# Designing a nanobody against antitoxin HicB

The target is the bacterial antitoxin HicB, possibly a single domain of it: MKDMMRYRDYFGSVHYSDEDRVFFGRVEFIRALVSYEGTDVTSLRRSFEEAVDDYLETCQAAGHVPEKPFKGSFNVRVGAALHQRVAIAASQRGMTLNKFIVEVLEREAGKDLAV

The starting nanobody, numbered sequentially rather than by an antibody scheme: EVQLVESGGGLVQPGGSLTLSCAASGFTVSSYATAWYRQAPGKKRELVAGVFIRGILDYMDSVKGRFTISRDNAKNSVYLQMNSLRAEDTAVYYCAAFLYGKGRGGLEYWGQGTLVTVSS

Predicted complex (target, then binder):
């Protein structure tokens, strides 16, 4: 996430188009294409924030629930063998499957943030 | 009434090519961010390629260099040229249009989808 803008729990990518001589990006981790552009850092940041505000306002006006990135849950398919091994490991530690998985993910994901 | 109608899907061999078309009615494509999405069985719908309102193009990494999105304002249409097709490109492809802004009607519109099958 090092190279993303953050606003109201949304994340925006930053790219440069030499052909069009603009900075541009999109709101990441949601399905809808919410895009923005600017000619410098200040205008790009403003456009990103306006795009997020417009997305939220338009969702509210249309009666749609805005999609949130990082809801705190997601689905993975791990296969039966790994599922059993993880369930057994969690039980041996007196933990729920969910708590054990969360601790493993925190440890592994935390390694990428140790700078 | 806003409508997006996809066409051009079909069965193709690996390495082959297809062109998907999306005809828009009820709005002007140049006034919307438009995009192609795909959904494979058992997977989430994912963005493949998009055209921002000002014409800037964006692609998912796995299709860069193989797929080209384009917009024809005179025909009010959006196209996806798909080259060097692979089995993993098999999906239902959807055309979508997005408008975000105060006081505008319609948040997002979707077509019905067109099936692309890449199989020998």
């Amino acid at each position: 996430m090092k190279d993303m803008m953050r606003y109201r729990d949304y994340f925006g990518s930053v790219h440069y188009s030499d052909e069009d001589r603009v900075f541009f990006g999109r709101v990441e981790f949601i399905r809808a294409l919410v895009s923005y552009e600017g000619t410098d850092v200040t205008s790009l940041r403003r456009s990103f924030e306006e795009a997020v505000d417009d997305y939220l306002e338009t969702c509210q006006a249309a009666g749609h629930v805005p999609e949130k990135p990082f809801k705190g849950s997601f689905n993975v398919r791990v296969g039966a063998a790994l599922h059993q091994r993880v369930a057994i490991a969690a039980s041996q530690r007196g933990m729920t499957l969910n708590k054990f998985i969360v601790e493993v993910l925190e440890r592994e994901a935390g390694k990428d943030l140790a700078v | 009434e806003v409508q997006l109608v996809e066409s051009g899907g079909g069965l193709v061999q690996p390495g082959g090519s297809l062109t998907l078309s999306c005809a828009a009615s009820g709005f002007t494509v140049s006034s919307y961010a438009t995009a192609w999405y795909r959904q494979a069985p058992g997977k989430k719908r994912e963005l493949v390629a998009g055209v921002f309102i000002r014409g800037i193009l964006d692609y998912m990494d796995s299709v860069k260099g193989r797929f080209t999105i384009s917009r024809d304002n005179a025909k009010n249409s959006v196209y996806l040229q798909m080259n060097s097709l692979r089995a993993e490109d098999t999906a239902v492809y959807y055309c979508a249009a997005f408008l975000y802004g105060k006081g505008r009607g319609g948040l997002e519109y979707w077509g019905q989808g067109t099936l692309v099958t890449v199989s020998s």

Every structure and verdict on binding here is a prediction from a modelled interface, not a measurement.

## The three CDR loops

Problem: The starting nanobody has no dependable position on HicB, so its residues have no assignable partners. How does it fare in trial 1, with p.Ala33Leu in CDR1, p.Phe52Tyr in CDR2, and p.Leu99Val and p.Gly101Arg in CDR3?

Solution: The predicted effect is negative. Placement stays uncertain, so contacts cannot explain why.

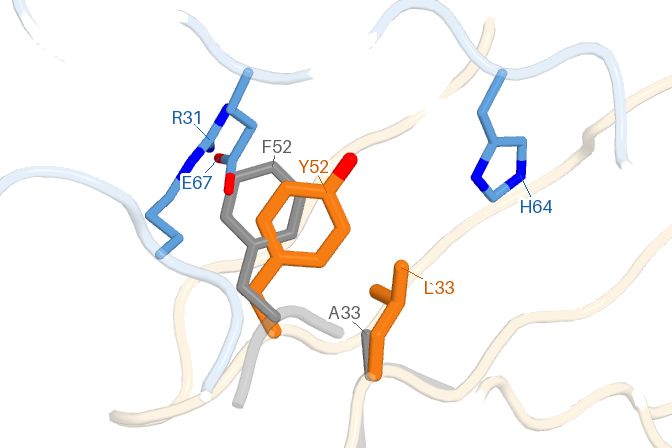
Binder p.Phe52Tyr and p.Ala33Leu near target Arg31, His64 and Glu67, with old side chains gray, new ones orange and target residues blue. These views use one predicted model apiece and draw its polar contacts as dashes; the description keeps to bonds found in a majority of the models.

Problem: Trial 2 returns to the start with p.Phe52Gly, p.Phe98Gln, p.Gly101Arg and p.Leu107Tyr. What comes of removing two aromatic rings while adding another and a charge?

Solution: Again the predicted effect is negative, with no reliable binding geometry to interpret.

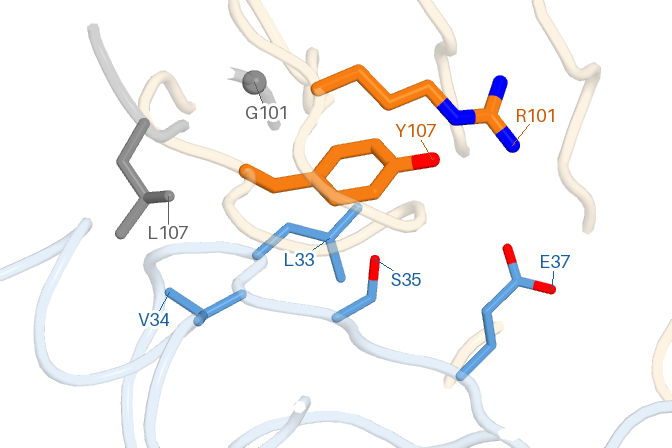
Binder p.Gly101Arg and p.Leu107Tyr with target Leu33, Val34, Ser35 and Glu37.

Problem: What if only those two phenylalanines change, as in trial 3, with p.Phe52Leu and p.Phe98Gln?

Solution: The predicted effect is roughly neutral, and the start remains the running best. Binder Leu52 rests against target Arg26 and Leu33, and binder Gln98 grazes that same leucine. Acquiring contacts does not by itself improve a design.

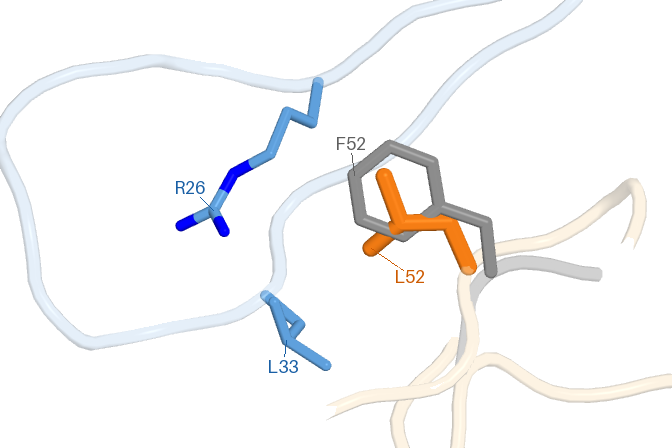
Binder p.Phe52Leu beside target Arg26 and Leu33.

Problem: Trial 4 moves charges from CDR2 to CDR3 through p.Arg54Leu, p.Asp58Asn, p.Tyr100Asp and p.Leu107Arg. Does that help?

Solution: No, the predicted effect is negative. The complex is too uncertain to single out a cause.

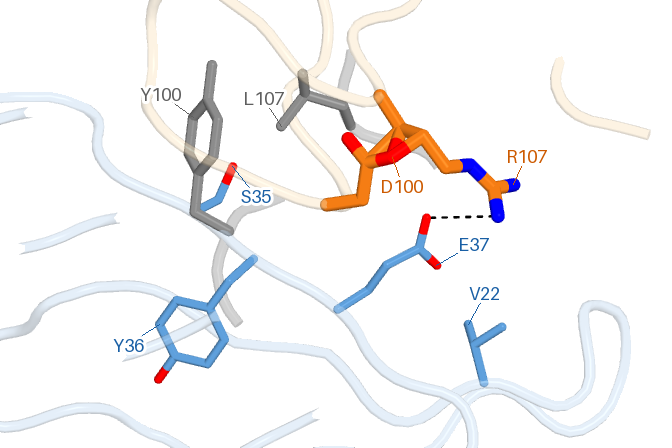
Binder p.Tyr100Asp and p.Leu107Arg with target Val22, Ser35, Tyr36 and Glu37.

Problem: In trial 5, CDR2 receives p.Gly50Arg and p.Phe52Leu, and CDR3 receives p.Phe98Ser and p.Leu107Met. How does this compare with the start?

Solution: The set has a negative predicted effect and yields no trustworthy interface to explain it.

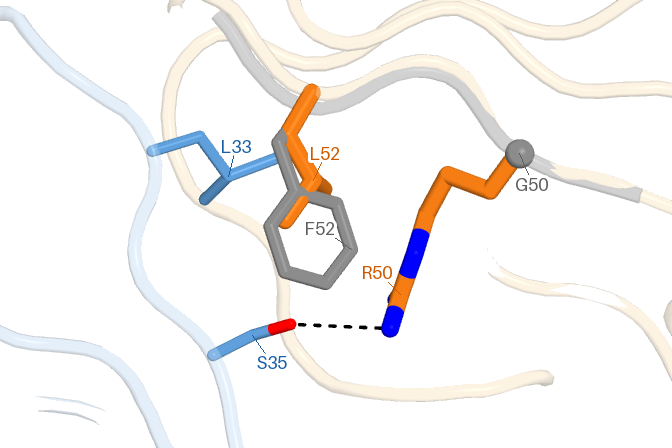
Binder p.Phe52Leu and p.Gly50Arg near target Leu33 and Ser35.

Problem: Trial 6 adds two lysines to the start, p.Leu57Lys in CDR2 and p.Gly101Lys in CDR3. What follows?

Solution: The predicted effect is strongly positive, and both replacements enter the running best. The nanobody now has a defined position: its Lys57 brushes target Phe24, and its Lys101 makes a backbone hydrogen bond to target Thr58. Positive charge may suit this acidic surface, but neither lysine forms a salt bridge, and the earlier sets containing Arg101 lost ground. Charge alone is therefore an incomplete explanation.

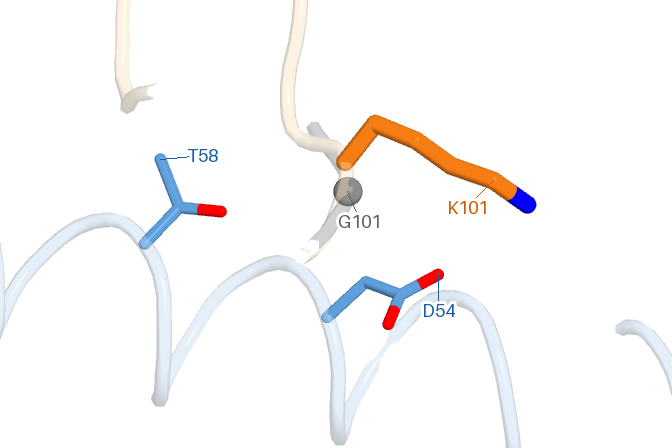
Binder p.Gly101Lys beside target Asp54 and Thr58.

## CDR3 at the helix, CDR2 at the strands

Problem: Trial 7 exchanges both new lysines, through p.Lys57Pro and p.Lys101Gly, and adds p.Gly105Pro and p.Gly106Pro. Both outgoing glycines lightly touch Thr58 in the target helix, and binder Gly106 also grazes target Ala62. What does this reshaping do?

Solution: Its predicted effect is negative. The nanobody shifts, with its Gly101 making a backbone hydrogen bond to target Asp54 and its Pro106 lying against target Asp54 and Thr58. The other new prolines find no steady partner. Binder Arg54 and Tyr100 gain packing on target Val22 and Ala51, but packing contacts with target Phe24, Ala32 and Glu37 are lost, apparently a poor trade.

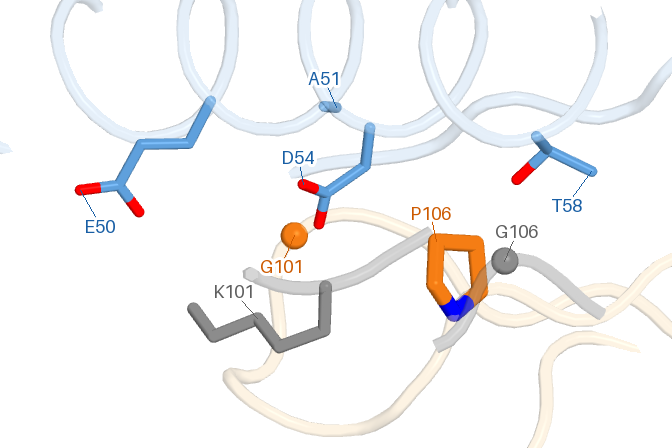
Binder p.Lys101Gly and p.Gly106Pro, with the old binder overlaid on the new pose, near target Glu50, Ala51, Asp54 and Thr58.

Problem: Trial 8 combines p.Phe52Gly, p.Ile53Arg, p.Gly105Pro and p.Leu107Gln. Binder Phe52 covers target Phe24, Gly25 and Ser35, binder Gly105 skims target Thr58, and the other two lack steady partners. Is the exchange worthwhile?

Solution: Yes, the predicted effect is positive, and all four are carried forward. Binder Gly52 only brushes target Ser35, while Arg53 and Gln107 remain unengaged. Binder Pro105 packs against target Ala62, and binder Gly106 forms a backbone-to-backbone hydrogen bond with target Thr58. That threonine loses its bond to binder Lys101 and its packing with Tyr100. Proline may hold the loop in a useful shape, though its contribution is not isolated.

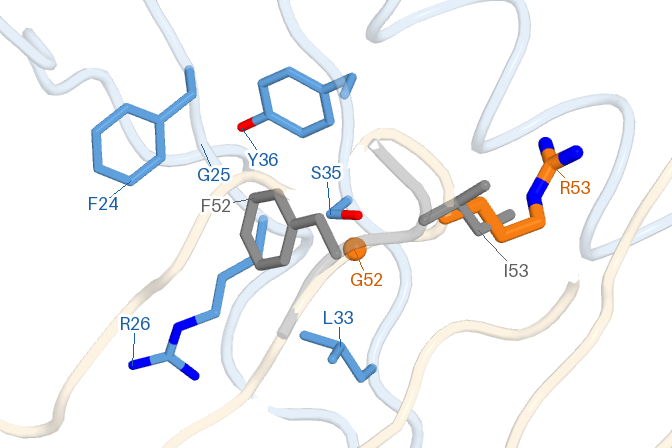
Binder p.Phe52Gly and p.Ile53Arg facing target Phe24, Gly25, Arg26 and Ser35.

Problem: Binder Asp58 lies against target Phe24 and forms a salt bridge with target Arg26, while binder Pro105 meets target Ala62. What do p.Asp58Tyr and p.Pro105Ser do in trial 9?

Solution: They have a large negative predicted effect. Binder Tyr58 contacts both of the aspartate's partners but cannot pair charges, and Ser105 merely skims target Thr58, Ala61 and Ala62. Target Thr58 loses its bond with binder Gly106 and regains its contacts with Tyr100 and Lys101. Both the missing salt bridge and a looser CDR3 could contribute.

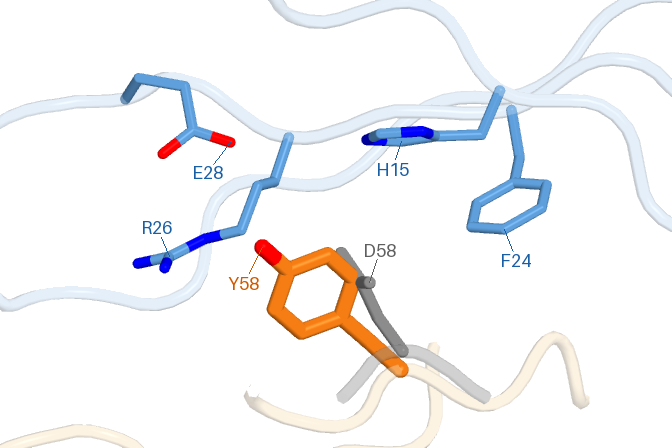
Binder p.Asp58Tyr among target His15, Phe24, Arg26 and Glu28.

## The centre of the interface

Problem: Trial 10 makes p.Ala35Val, p.Gly52Tyr, p.Asp58Ser and p.Tyr100Asp. Binder Ala35 and Gly52 graze target Leu33 and Ser35, respectively, and binder Asp58 pairs with target Arg26. Binder Tyr100 nestles among target Ala32, Val34, Tyr55 and Cys59. What would you expect?

Solution: The predicted effect is strongly negative, and the nanobody can no longer be placed reliably. Putting a carboxylate into a mostly nonpolar patch is probably costly, as is removing the salt bridge.

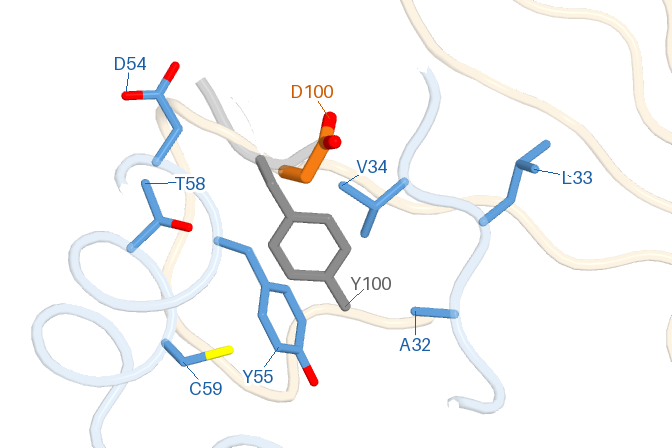
Binder p.Tyr100Asp, overlaid on the earlier pose, among target Ala32, Val34, Tyr55 and Cys59.

Problem: Trial 11 tries p.Ala33Asp, p.Lys57Pro, p.Lys101Gly and p.Gly106Pro. Binder Ala33 sits against target Leu33, the lysines make only glancing contacts, and binder Gly106 bonds to the target helix. How does the design respond?

Solution: A large negative effect is predicted, with no dependable interface left. Plausible causes include a charge beside the target leucine and prolines that restrict the loop backbones.

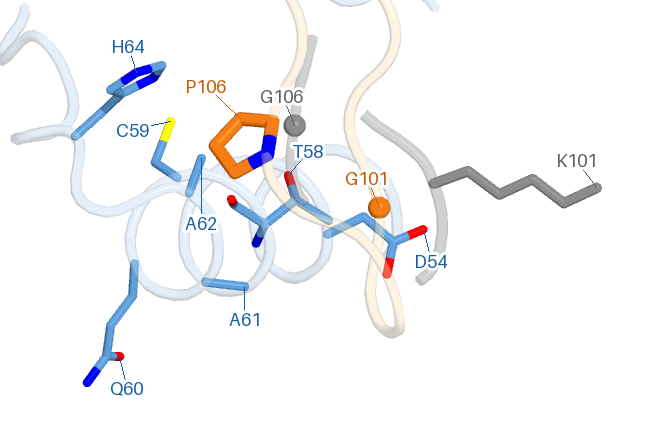
Binder p.Gly106Pro and p.Lys101Gly, overlaid on the earlier pose, along target Asp54, Thr58 and Ala62.

Problem: Binder Gly52 just reaches target Ser35, and binder Lys102 brushes target Asp54, Glu57 and Thr58. What happens with p.Gly52Leu and p.Lys102Ser in trial 12?

Solution: The predicted effect is negative. Binder Leu52 gains packing on target Leu33 and Ser35, and Ser102 hydrogen-bonds to target Glu57. However, Tyr37 in the binder framework loses its hydrogen bond to the backbone of target Leu33. That loss, or the removal of a lysine near acidic residues, may outweigh the gains.

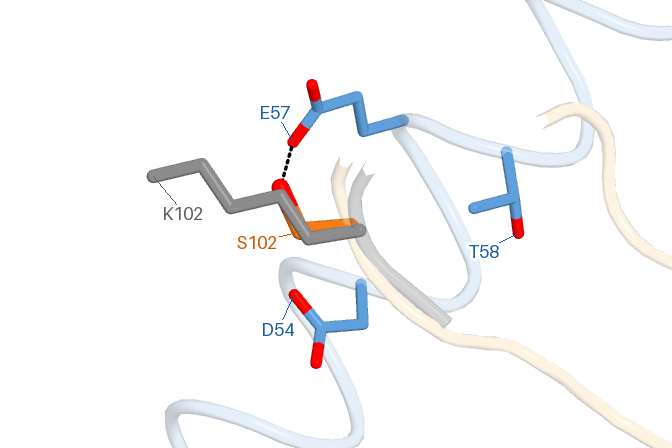
Binder p.Lys102Ser beside target Asp54, Glu57 and Thr58.

Problem: Trial 13 enlarges the binder ring in the nonpolar patch with p.Tyr100Trp and changes the backbone partner of target Thr58 with p.Gly106Pro. Does the fit improve?

Solution: The pair's predicted effect is negative. Binder Trp100 keeps target Ala32, Val34 and Tyr55 and adds a hydrogen bond to the target Leu33 backbone, but loses Cys59. Binder Pro106 rests on target Thr58 and Ala62 without the backbone bond, and Pro105 loses its packing. The loop may need glycine's conformational freedom, although tryptophan could share the blame.

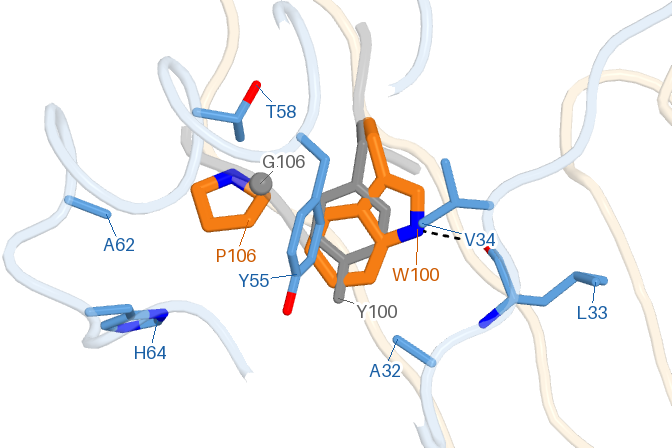
Binder p.Tyr100Trp and p.Gly106Pro with target Leu33, Val34, Tyr55, Thr58 and Ala62.

## The loop flanks and their neighbours

Problem: Binder Lys57 grazes target Phe24, and binder Gly106 bonds to target Thr58. Do the hydrophobic replacements of trial 14, p.Lys57Val and p.Gly106Phe, suit these sites?

Solution: Their predicted effect is strongly negative, and placement becomes uncertain. Where two backbones approach so closely, there may be no room for a ring.

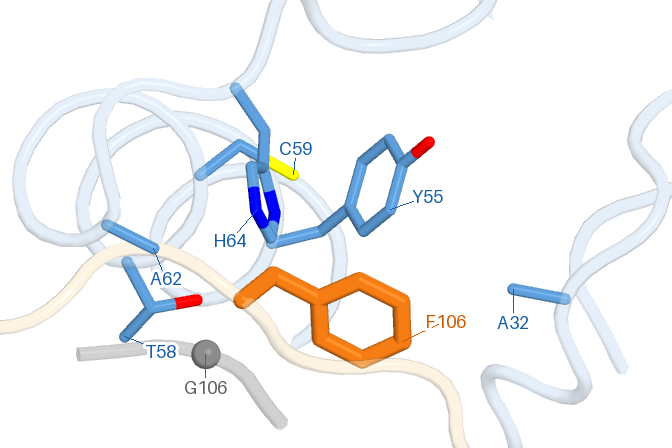
Binder p.Gly106Phe, overlaid on the earlier pose, near target Tyr55, Thr58, Cys59 and Ala62.

Problem: Trial 15 brings p.Arg54His, p.Lys57Trp, p.Arg104Lys and p.Pro105Tyr. Binder Arg54 forms a salt bridge with target Glu37, binder Lys57 and Arg104 skim target Phe24 and Thr58, and binder Pro105 rests on target Ala62. What results?

Solution: The predicted effect is large and negative, leaving no reliable contacts to inspect. Histidine, shorter and usually neutral, probably cannot maintain the salt bridge, and the bulky tryptophan and tyrosine may disturb the loops.

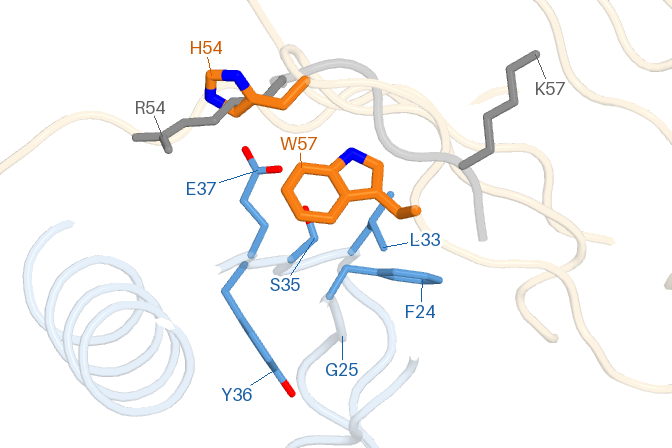
Binder p.Arg54His and p.Lys57Trp, overlaid on the earlier pose, near target Phe24, Ser35 and Glu37.

Problem: Trial 16 tests p.Ile56Val, p.Lys57Ile, p.Phe98Tyr and p.Gly106Trp. Binder Ile56 contacts target Asp20, Val22, Phe24 and Glu37, and binder Phe98 covers target Ala32 and Leu33. The other two positions face target Phe24 and Thr58, as before. How does this set fare?

Solution: A strongly negative effect is predicted, with no settled position. Crowding by binder Trp106 is a reasonable suspect, though the subtler replacements may also spoil packing.

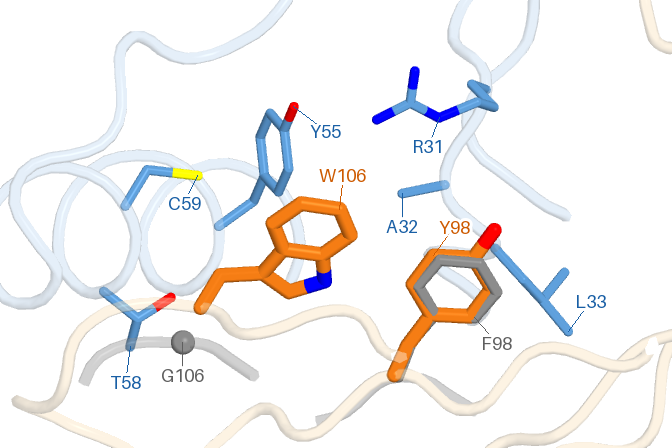
Binder p.Gly106Trp and p.Phe98Tyr, overlaid on the earlier pose, with target Ala32, Leu33, Tyr55 and Thr58.

Problem: Binder Pro105 lies against target Ala62, and binder Glu108 forms a salt bridge with target Arg31. What do p.Pro105Thr and p.Glu108Trp bring in trial 17?

Solution: Their predicted effect is strongly negative, and the complex loses its defined arrangement. Giving up both a charge pair and proline's rigidity is a likely explanation.

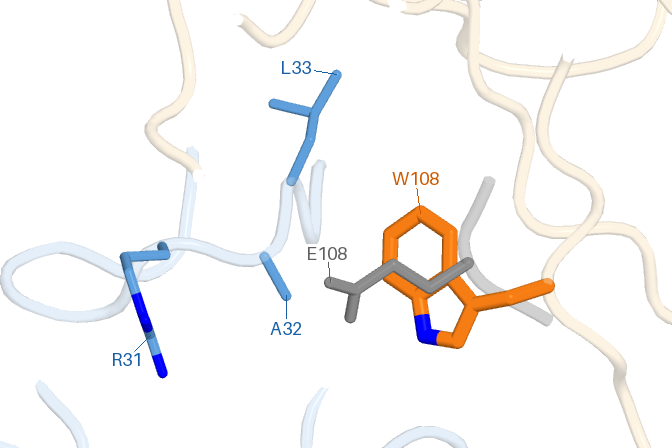
Binder p.Glu108Trp near target Arg31, Ala32 and Leu33.

Problem: Binder Ala33 contacts target Leu33, and binder Arg104 lightly touches target Thr58. What is the effect of p.Ala33Thr and p.Arg104Ile in trial 18?

Solution: The predicted effect is positive, and both join the running best. Each new residue keeps its predecessor's contact, while binder framework Leu47 gains packing against target Leu33. A snugger fit around that leucine may be responsible, but neither replacement is tested alone.

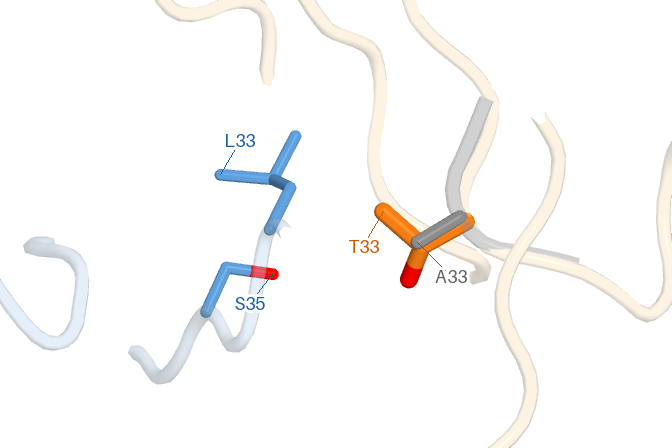
Binder p.Ala33Thr beside target Leu33 and Ser35.

## The whole interface

The best design overall comes from trial 18 and is predicted to be far better than the start. It carries p.Ala33Thr, p.Phe52Gly, p.Ile53Arg, p.Leu57Lys, p.Gly101Lys, p.Arg104Ile, p.Gly105Pro and p.Leu107Gln, and its interface is modelled with confidence.

Final sequence: EVQLVESGGGLVQPGGSLTLSCAASGFTVSSYTTAWYRQAPGKKRELVAGVGRRGIKDYMDSVKGRFTISRDNAKNSVYLQMNSLRAEDTAVYYCAAFLYKKGIPGQEYWGQGTLVTVSS

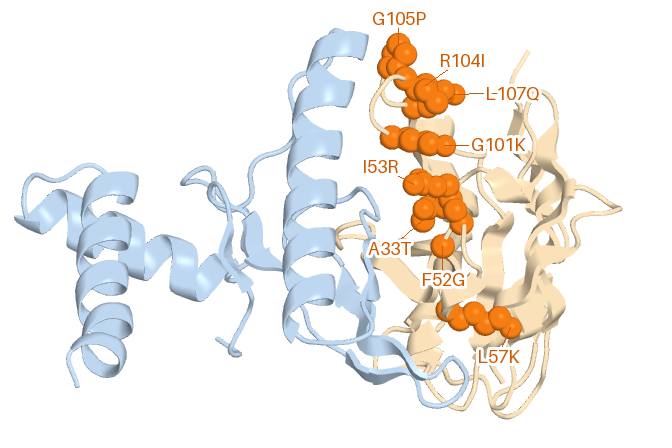
The final complex, with the target pale blue, the binder pale orange and side chains that differ from the start as orange spheres.

The predictions favor a largely nonpolar centre. Binder Thr33, Leu47 and Phe98 surround target Leu33, the ring of binder Tyr100 meets target Ala32, Val34, Tyr55 and Cys59, and binder Ile56 covers target Val22 and Phe24. Binder Tyr37 adds hydrogen bonds to the target backbone at Arg31 and Leu33, and binder Trp110 rests against that arginine.

Around this centre they favor complementary charges: binder Arg54 with target Glu37, binder Asp58 with target Arg26, and binder Glu108 with target Arg31. At the helix, they favor binder Pro105 against target Ala62, followed by Gly106 bonding to the target Thr58 backbone.

They disfavor designs that remove those charge pairs, put aspartate at binder position 33 or 100, restore bulk at 52, or replace Gly106 with proline or an aromatic residue. Because every trial changes several residues, each of these preferences is an inference from combinations.